# An antibody Fv against VacJ, mutation by mutation

The starting design is an antibody Fv, a paired heavy-chain and light-chain variable domain, and the modelling cannot say with any certainty where it sits on its target. That target is VacJ from a Phycisphaerae bacterium, possibly just one domain of the protein.

Target sequence: MQSINRTGVIVRPKQLFVDWLNSLPDDDTNYTLERISTDNLTFLIPEYVSPDGAVDYIRKKHSLIFEWVLWGWITAEEYWPKKRNWKMFNDWFDLEVNSEVFDLVDGDIEKEDL

Starting design: VH: EVQLQESGPSLVKPSQTLSLTCSVTGDSITSNSWSWIRKFPGNKLEYMGYIDIEGGADYHPSLKSRISITRDTSKNQYYLQLNSVTTEDTATYYCARFRLDYWGQGTSVTVSS VL: DIVLTQSPATLSVTPGDSVSLSCRASQSVGFKLHWYQQKSHESPRLLIKYVSTLDSGIPSRFSGSGSGTDFTLSINSVETEDFGMYFCQQRFNGWWTFGGGTKLEIK

Co-folded model of the target and the binder:
Amino acid sequence: MQSINRTGVIVRPKQLFVDWLNSLPDDDTNYTLERISTDNLTFLIPEYVSPDGAVDYIRKKHSLIFEWVLWGWITAEEYWPKKRNWKMFNDWFDLEVNSEVFDLVDGDIEKEDL
Amino acid sequence: EVQLQESGPSLVKPSQTLSLTCSVTGDSITSNSWSWIRKFPGNKLEYMGYIDIEGGADYHPSLKSRISITRDTSKNQYYLQLNSVTTEDTATYYCARFRLDYWGQGTSVTVSS
Amino acid sequence: DIVLTQSPATLSVTPGDSVSLSCRASQSVGFKLHWYQQKSHESPRLLIKYVSTLDSGIPSRFSGSGSGTDFTLSINSVETEDFGMYFCQQRFNGWWTFGGGTKLEIK
Repeated sequence: MQSINRTGVIVRPKQLFVDWLNSLPDDDTNYTLERISTDNLTFLIPEYVSPDGAVDYIRKKHSLIFEWVLWGWITAEEYWPKKRNWKMFNDWFDLEVNSEVFDLVDGDIEKEDL
Repeated sequence: EVQLQESGPSLVKPSQTLSLTCSVTGDSITSNSWSWIRKFPGNKLEYMGYIDIEGGADYHPSLKSRISITRDTSKNQYYLQLNSVTTEDTATYYCARFRLDYWGQGTSVTVSS
Repeated sequence: DIVLTQSPATLSVTPGDSVSLSCRASQSVGFKLHWYQQKSHESPRLLIKYVSTLDSGIPSRFSGSGSGTDFTLSINSVETEDFGMYFCQQRFNGWWTFGGGTKLEIK
């Protein structure tokens, strides 16, 4: 078991995100917070001593993260909220910051361009 | 093997700025985060702050108004500036890798008129 | 800030004795508790990480145990090179802090 030099951050949806998702046309699915919270995006960011440092890093990247989450549900950008600012980010998502990340797999972590 | 070396003045007058350099060998400064720690007379250790892998810094709340940690990636060095020092800043200052697994030798700094 | 209280402040022993040093946290730090040794005229040296994992090159006479708020560093059969200061450190939450230290000295 090896520790890696990253902080883990899970982006969890809140009810406002679910409300937006249910407002999309041509989808009769009734999404609930419980149903959509089963496979949240996890990000590796630099190490920080306190959660405040990690949150500040995420704040600087929040527009990119917001778009990535939205793209995963609908690629047609005309349906996306226009302002995707930090206040809306916090209204739509919670951040779970985890200071220790362990790798149970031998061998190097590989990265793939998207 | 990673090695760290502090350098800077051993004597600083009150109200002046303390400036220290940490020179790193055996690791790229951009591949990790790097810390400053000080040990006061009486063996009290204080974690002062760090510079992260992207060059941002974070600081102890009591120091935040007067501390700055920066780096020069071309020299593989990082720096501590502590403004408006008082005799209470007299300590041995250490640079260390983020997880405190490698430490410099330490440099003794006295703040006195 | 999480306060780490080390006891005793000074421990006087004869080489060959086995000793235990205590570190108590003001709130749970889980397994994120580490130990450092600092000998005279040297910088601190990491001994034990994550409560019980010896750092590379640390003799097996050192061991660590505990959980939550109560932690112990043990030295089985103290050697003359072991005298010096021992500090615990937490990396759990908020800002990182160190204990006040235990001085291990020759009786």

Residues are numbered sequentially along each chain, not by an antibody convention. Every structure and every change in binding described here is computed, and none is measured. Each mutant is built on the running best, initially the starting design, and compared with it.

## The heavy-chain loops, CDR-L1 and CDR-L3

How does a mutant carrying heavy-chain F98→R and light-chain F31→A fare against the target? It is predicted to fare worse. An aromatic ring in CDR-H3 becomes a positive charge, and another in CDR-L1 shrinks to a methyl group. Neither design has a reliable placement, so contacts cannot explain the decline.

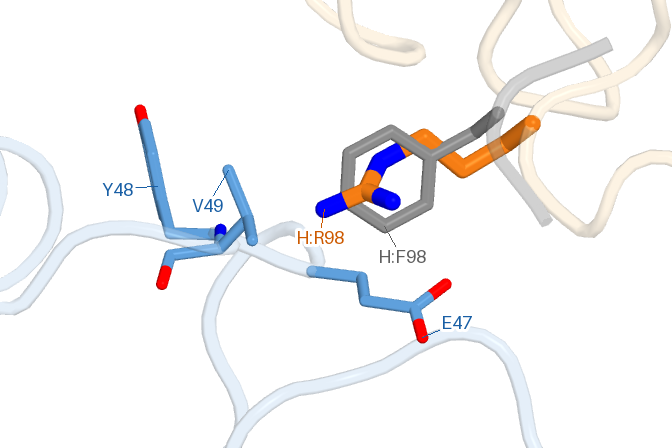
Heavy-chain F98→R with target E47, Y48 and V49; in the close-ups the old side chain is gray, the new one orange and the target blue. Here and below, any dashes link polar atoms that lie close in one sampled model; some don't hold up in repeat predictions, and the text doesn't count them.

Following heavy-chain S33→N and light-chain F31→L, how does the binder compare with the running best? Its modelled binding is worse. CDR-H1 takes a larger polar group, while CDR-L1 stays hydrophobic but loses its ring. The placement is still too uncertain to supply a reason.

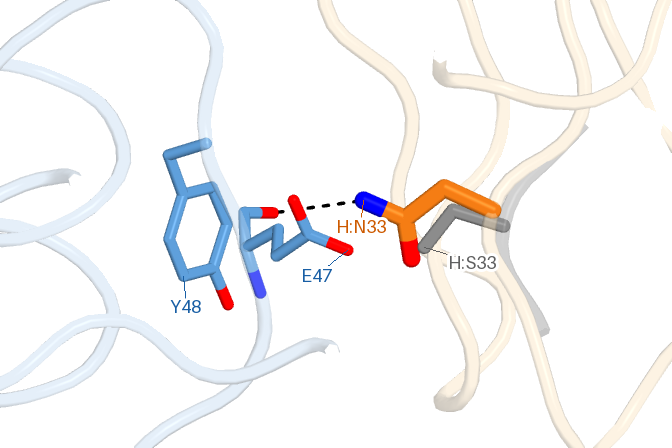
Heavy-chain S33→N with target E47 and Y48.

Does the mutant with heavy-chain E54→D and F98→R hold the target more tightly? Seemingly not; its predicted grip loosens. The CDR-H2 acid is shortened, and again no dependable pose emerges. Both mutants with heavy-chain R98 fall behind, but neither tests it alone.

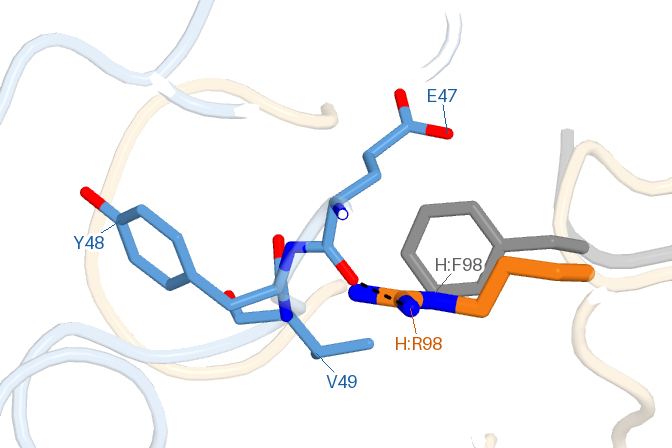
Heavy-chain F98→R with target E47, Y48 and V49.

What becomes of the binder with heavy-chain E54→F and light-chain K32→Y? It fares worse in the prediction. Opposite charges both give way to aromatic rings, yet the added surface does not settle the Fv on any site.

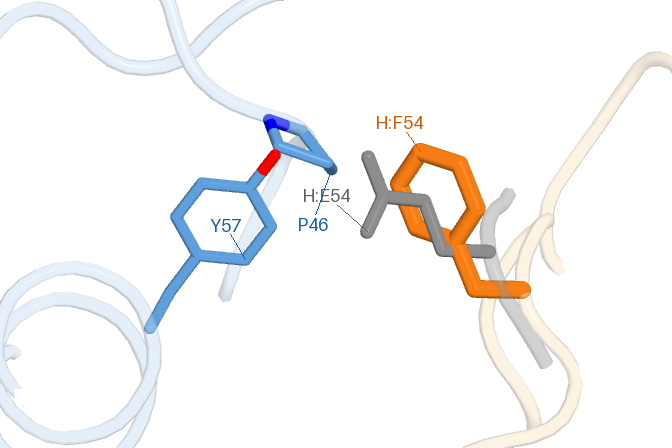
Heavy-chain E54→F with target P46 and Y57.

After heavy-chain E54→I and light-chain W95→M, where does binding stand? It is computed to be weaker than in the running best. The acid becomes a branched hydrocarbon, and CDR-L3 trades a broad ring for a flexible chain. With the pose unresolved, the cause is unknown, and the starting design stays.

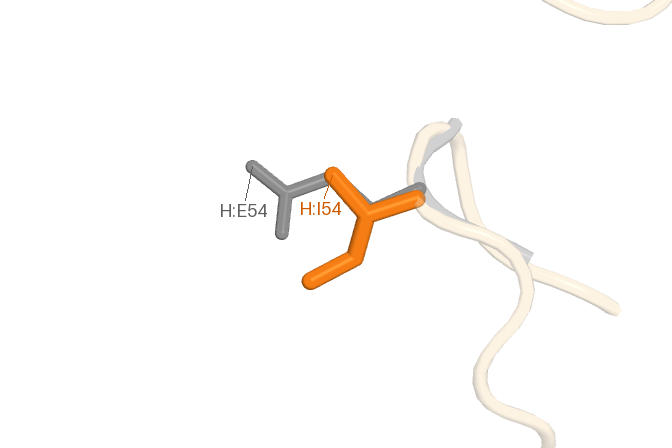
Heavy-chain E54→I, with the old binder laid onto the new pose and no target residue near enough to draw.

Do heavy-chain D52→N and light-chain K32→R give a tighter hold? Seemingly yes; predicted binding improves, and a definite pose appears. Heavy-chain N52, in CDR-H2, rests against target P46 and hydrogen-bonds to target Y48. Light-chain R32, in CDR-L1, hydrogen-bonds to target S99 and forms a salt bridge with target E100. A neutral amide may sit more easily than an acid beside target E47, and arginine offers more hydrogen-bond donors than lysine. Their shares cannot be separated, and both are carried forward.

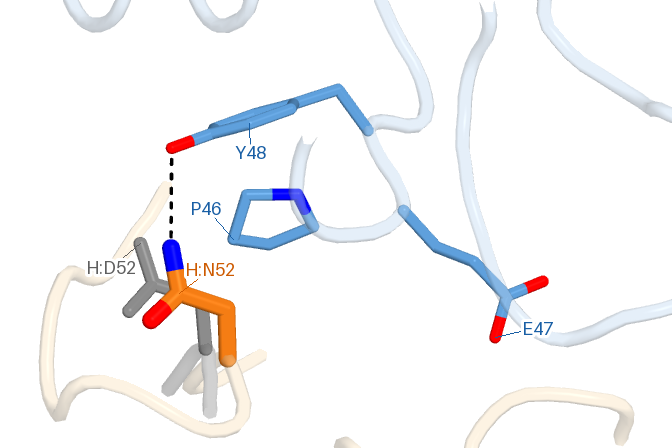
Heavy-chain D52→N with target P46, E47 and Y48.

## CDR-H2, its neighbours and the target's P46–P51 stretch

How does the mutant with heavy-chain Y50→L and light-chain N93→L fare? It is expected to fare better. In CDR-H2 the leucine keeps the tyrosine's contact with target V49, but gives up target Y48 and a hydrogen bond to the V49 backbone. Heavy-chain D58 takes over both of those roles, and heavy-chain S33 gains a hydrogen bond to target E47.

In CDR-L3, where asparagine meets only target P51, leucine also reaches target V97 and S99. A hydrophobic side chain plausibly suits this proline and valine patch. The double mutant becomes the running best.

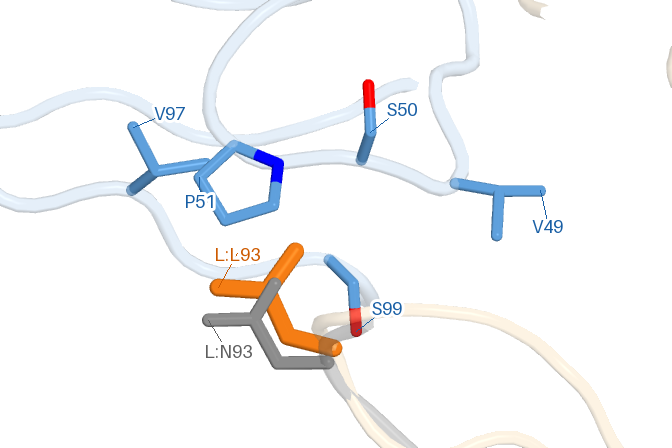
Light-chain N93→L with target V49, S50, P51, V97 and S99.

Following light-chain Y50→K and W95→P, how does the binder compare? It is predicted to bind far worse. The CDR-L2 tyrosine hydrogen-bonds to target E100 and lies against both E100 and F102; lysine makes a salt bridge with E100 and still meets F102. The tryptophan covers target V49 and S50, whereas proline makes no lasting contact, although heavy-chain D58 and light-chain L93 pick up contacts there. Losing the large ring and constraining the CDR-L3 backbone are likely costs, but the lysine may contribute. Both mutations are dropped.

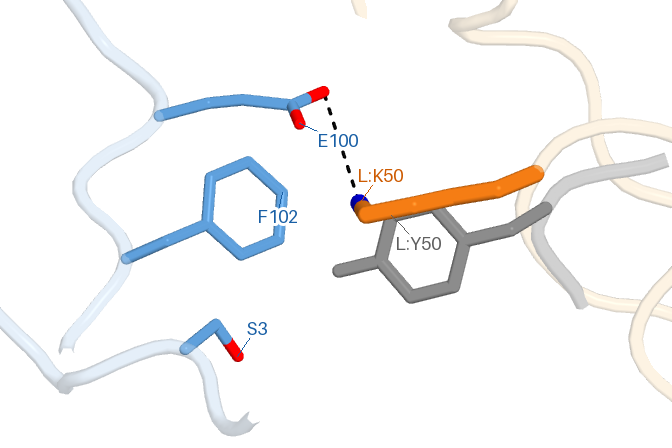
Light-chain Y50→K with target S3, E100 and F102.

Does the binder grip more tightly with heavy-chain S33→G and light-chain F92→E? The prediction says yes. Serine's hydrogen bond to target E47 is replaced by one from the glycine backbone. Heavy-chain L50 and N52 now lie against E47, and the heavy-chain I53 backbone bonds to it. Meanwhile, heavy-chain R99 loses its salt bridge to E47, and heavy-chain F98 leaves target V49.

Removing the serine side chain may let the target's glutamate settle among backbone donors. Light-chain position 92 has no persistent contact in either form, so its part is unexplained. Both mutations are kept.

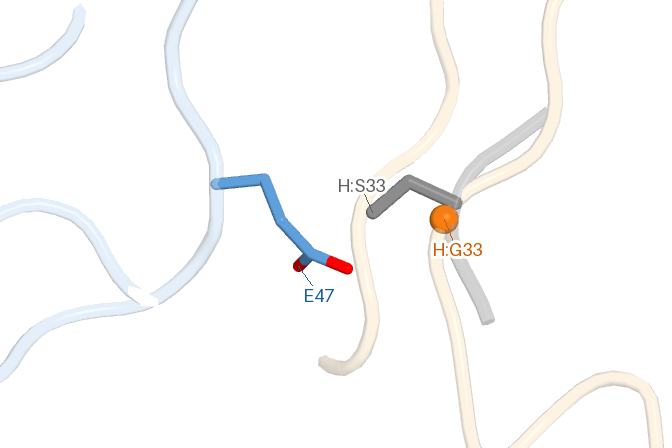
Heavy-chain S33→G with target E47.

How well does a mutant with heavy-chain N52→A and light-chain L93→N do? It fares far worse in the model. Alanine only rests against target Y48, giving up the asparagine's hydrogen bonds to Y48 and the E47 backbone, along with its packing against P46 and E47. Light-chain N93 lets go of the patch around target P51. The heavy-chain G33 and I53 backbones also release E47, which pairs with heavy-chain R99 again. That salt bridge appears a poor substitute, and the running best stands.

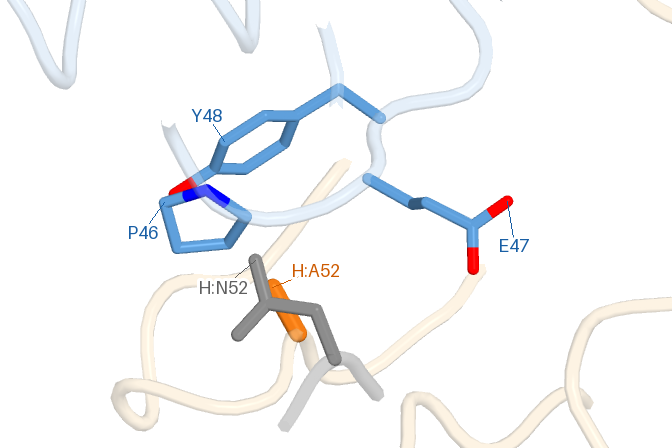
Heavy-chain N52→A with target P46, E47 and Y48.

With heavy-chain D58→Y and light-chain Y50→R, how does binding compare with the running best? It is predicted to be far worse, and the pose becomes uncertain. In the running best, the aspartate touches target Y48 and hydrogen-bonds to the V49 and S50 backbone and the S50 side chain, while the tyrosine spans target E100 and F102. A bulky ring may be unable to replace that compact acceptor, but without a pose neither mutation can be singled out. Neither is retained.

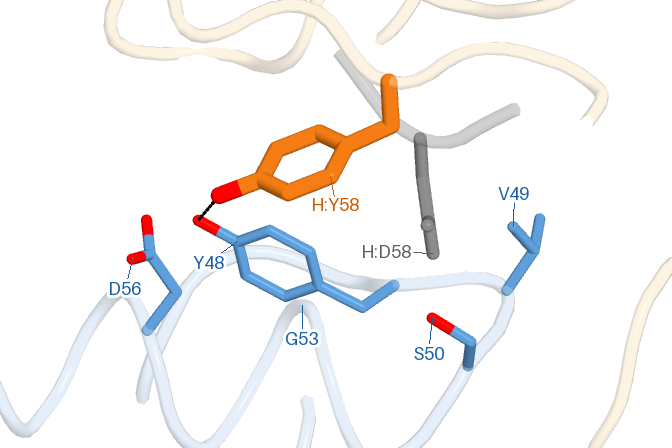
Heavy-chain D58→Y with target Y48, V49, S50, G53 and D56.

## Around target E47 and E100

Do heavy-chain I53→V and R99→K tighten the hold? Seemingly not; the modelled grip stays similar. Valine preserves the isoleucine's packing against target P46 and E47 and its backbone bond to E47, as suits a job done partly by the main chain. In CDR-H3, lysine keeps a hydrogen bond to target S3, loses the packing there and the bond to the target I4 backbone, and gains a salt bridge with target E100. These exchanges may roughly cancel, and the running best is unchanged.

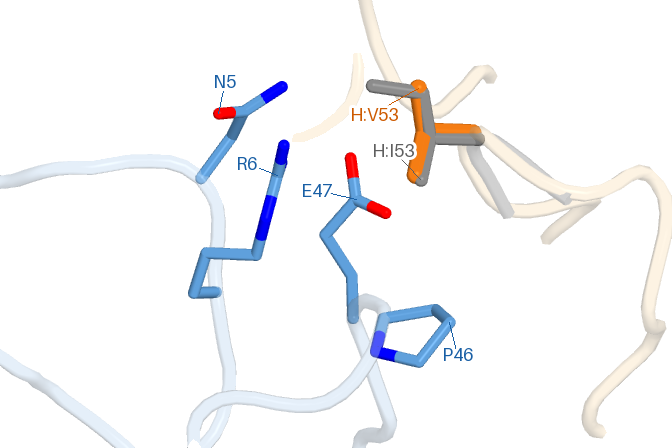
Heavy-chain I53→V with target N5, R6, P46 and E47.

How does the binder fare with heavy-chain N52→H and light-chain L93→I? Far worse, by the prediction. Isoleucine meets the same target residues as leucine: P51, V97 and S99. Histidine still touches target P46 and hydrogen-bonds to Y48, but loses E47, as do heavy-chain L50 and I53. The contacts point toward the larger ring disturbing the fit around E47, though a cost from isoleucine's different shape cannot be excluded. The mutant is set aside.

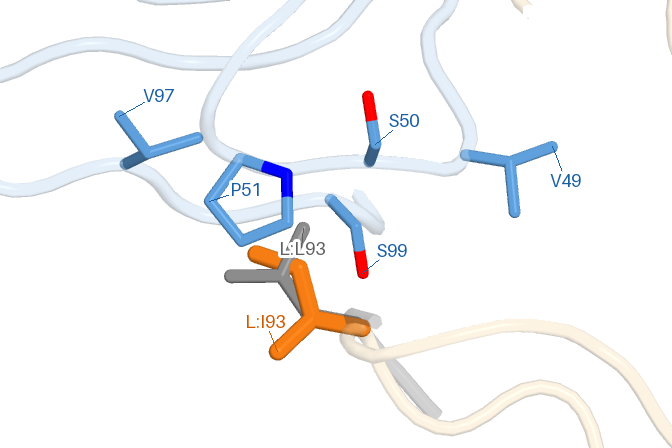
Light-chain L93→I with target V49, S50, P51, V97 and S99.

Following heavy-chain N52→A and light-chain R32→K, how does the binder compare? Its computed binding is far worse. Alanine again keeps only a contact with target Y48, and lysine lies against target E100 without arginine's salt bridge. Heavy-chain G33 and L50 lose target E47, which returns to heavy-chain R99, and the heavy-chain S31 backbone loses its bond to target N5. Every replacement of heavy-chain N52 so far accompanies a large predicted decline, suggesting that it organizes this region, although it never changes alone. The asparagine and arginine stay.

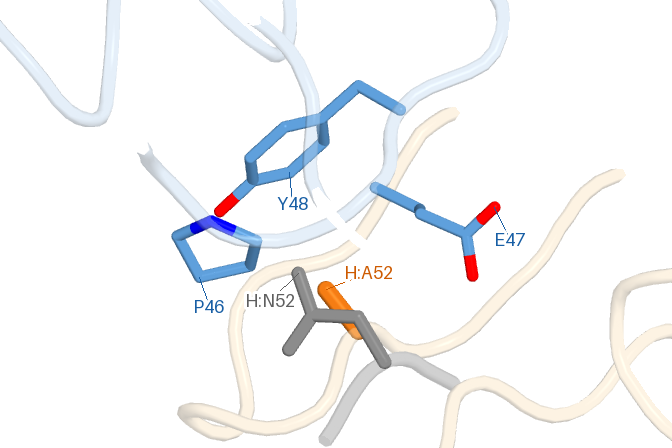
Heavy-chain N52→A with target P46, E47 and Y48.

## The target's N-terminal loop and the adjoining surface

Does the mutant with heavy-chain N32→I and R99→Y hold on more tightly? Seemingly yes, as modelled. In CDR-H1, asparagine only grazes target N5 and E47, whereas isoleucine sits against N5. The arginine engages target S3 and the I4 backbone; tyrosine hydrogen-bonds to the backbone of S3, I4 and N5 and lies against S3 and N5. Heavy-chain F98 joins in at N5. A ring tipped with a hydroxyl seems to suit this loop by offering both surface and hydrogen bonding. The gain belongs to the pair, which enters the running best.

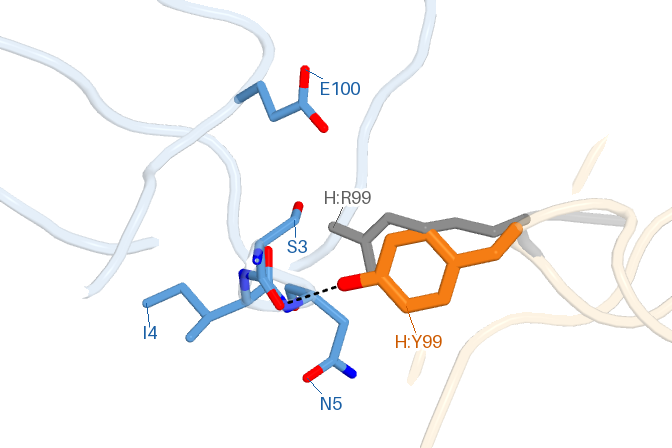
Heavy-chain R99→Y with target S3, I4, N5 and E100.

How does a mutant carrying heavy-chain D58→S and light-chain G94→F fare? It is predicted to fare worse. Serine retains the bond to the target V49 backbone, but loses the aspartate's bonds to S50 and its contact with Y48. Phenylalanine reaches target P51, but the glycine's backbone-to-backbone bond with V49 disappears. Added packing apparently does not repay these lost hydrogen bonds, and both mutations are discarded.

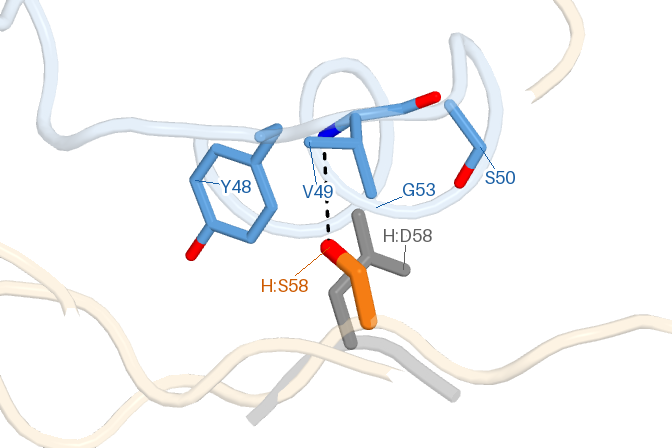
Heavy-chain D58→S with target Y48, V49, S50 and G53.

After light-chain Y50→L and L93→S, how does the binder compare with the running best? It is expected to bind worse. Leucine keeps target F102 but loses E100, having no hydroxyl to offer it. Serine merely brushes target P51 and S99 and misses V97, and neighbouring light-chain G94 loses its backbone bond to target V49. Either loss could account for the decline, and the running best remains.

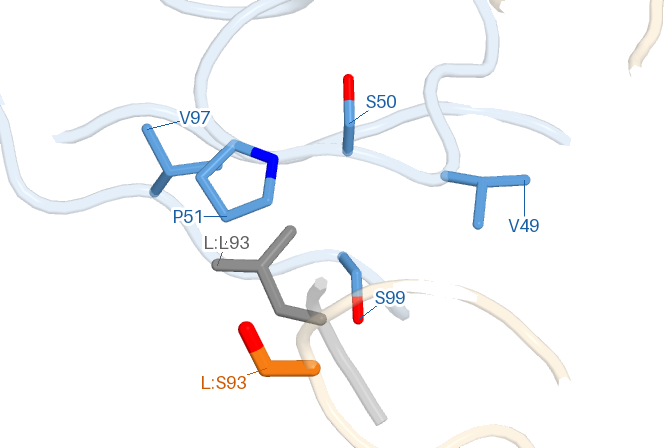
Light-chain L93→S with target V49, S50, P51, V97 and S99.

Do heavy-chain F98→K and Y99→D strengthen the hold? Seemingly not; the predicted grip loosens. Lysine keeps the phenylalanine's contact with target E47 and adds a salt bridge, but leaves target N5. Aspartate preserves none of the tyrosine's contacts with target S3, I4 and N5. Heavy-chain I32 also loses N5, and heavy-chain I53 loses target P46 and its backbone bond to E47. The charge pair apparently cannot make up for releasing the N-terminal loop, and the mutant is not kept.

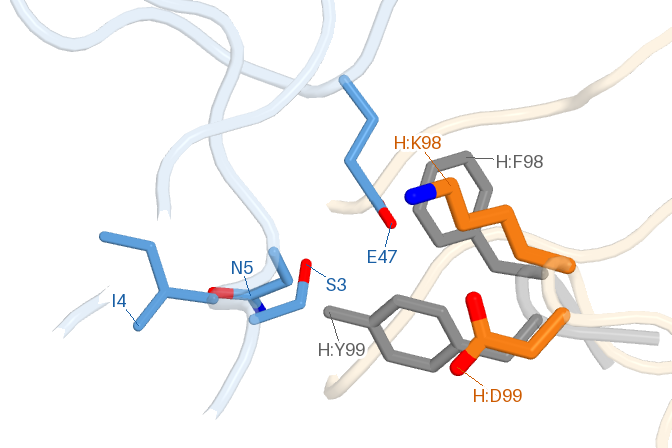
Heavy-chain Y99→D and F98→K with target S3, I4, N5 and E47.

## The whole interface

The best design overall carries heavy-chain N32→I, S33→G, Y50→L, D52→N and R99→Y, with light-chain K32→R, F92→E and N93→L. It is predicted to bind far better than the starting design, with a confidently modelled interface.

Final design: VH: EVQLQESGPSLVKPSQTLSLTCSVTGDSITSIGWSWIRKFPGNKLEYMGLINIEGGADYHPSLKSRISITRDTSKNQYYLQLNSVTTEDTATYYCARFYLDYWGQGTSVTVSS VL: DIVLTQSPATLSVTPGDSVSLSCRASQSVGFRLHWYQQKSHESPRLLIKYVSTLDSGIPSRFSGSGSGTDFTLSINSVETEDFGMYFCQQRELGWWTFGGGTKLEIK

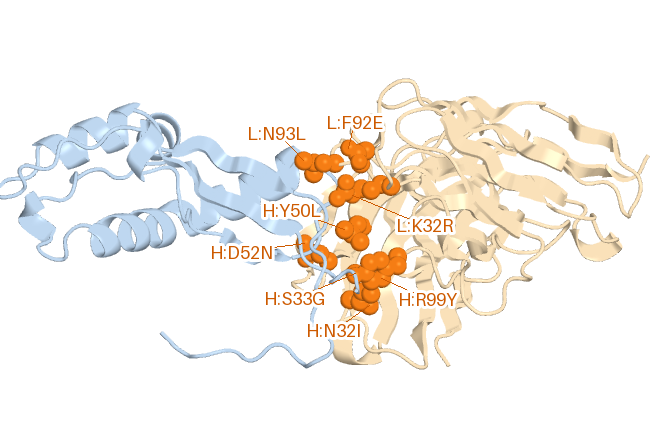
The whole final complex, with the target pale blue, the binder pale orange and the side chains that differ from the start as orange spheres.

What does this target want from a binder? Because mutations come in pairs, single-position preferences are inferences. At target P46 to Y48, the predictions favor a compact amide at heavy-chain 52, glycine at heavy-chain 33 and a branched hydrophobic residue at heavy-chain 53, with backbone hydrogen bonds holding target E47. Heavy-chain L50 flanks that glutamate, and heavy-chain E54 reaches target P46 and Y57.

Along target V49 and S50, they favor a short acid at heavy-chain 58, glycine at light-chain 94 and a broad ring at light-chain 95. Light-chain L93 supplies hydrophobic cover for target P51 and V97. Around target E100 and F102, they favor arginine at light-chain 32 and tyrosine at light-chain 50, with light-chain F31 also meeting F102. At target S3 to N5, they favor the uncharged surface of heavy-chain I32, F98 and Y99, with the tyrosine bonding to the backbone.

The predictions discourage shrinking or enlarging heavy-chain N52, making light-chain 93 small and polar, and trading interface aromatics for charges. Even beside the target's glutamates, a new salt bridge does not bring better predicted binding when packing and backbone hydrogen bonds are lost along the way.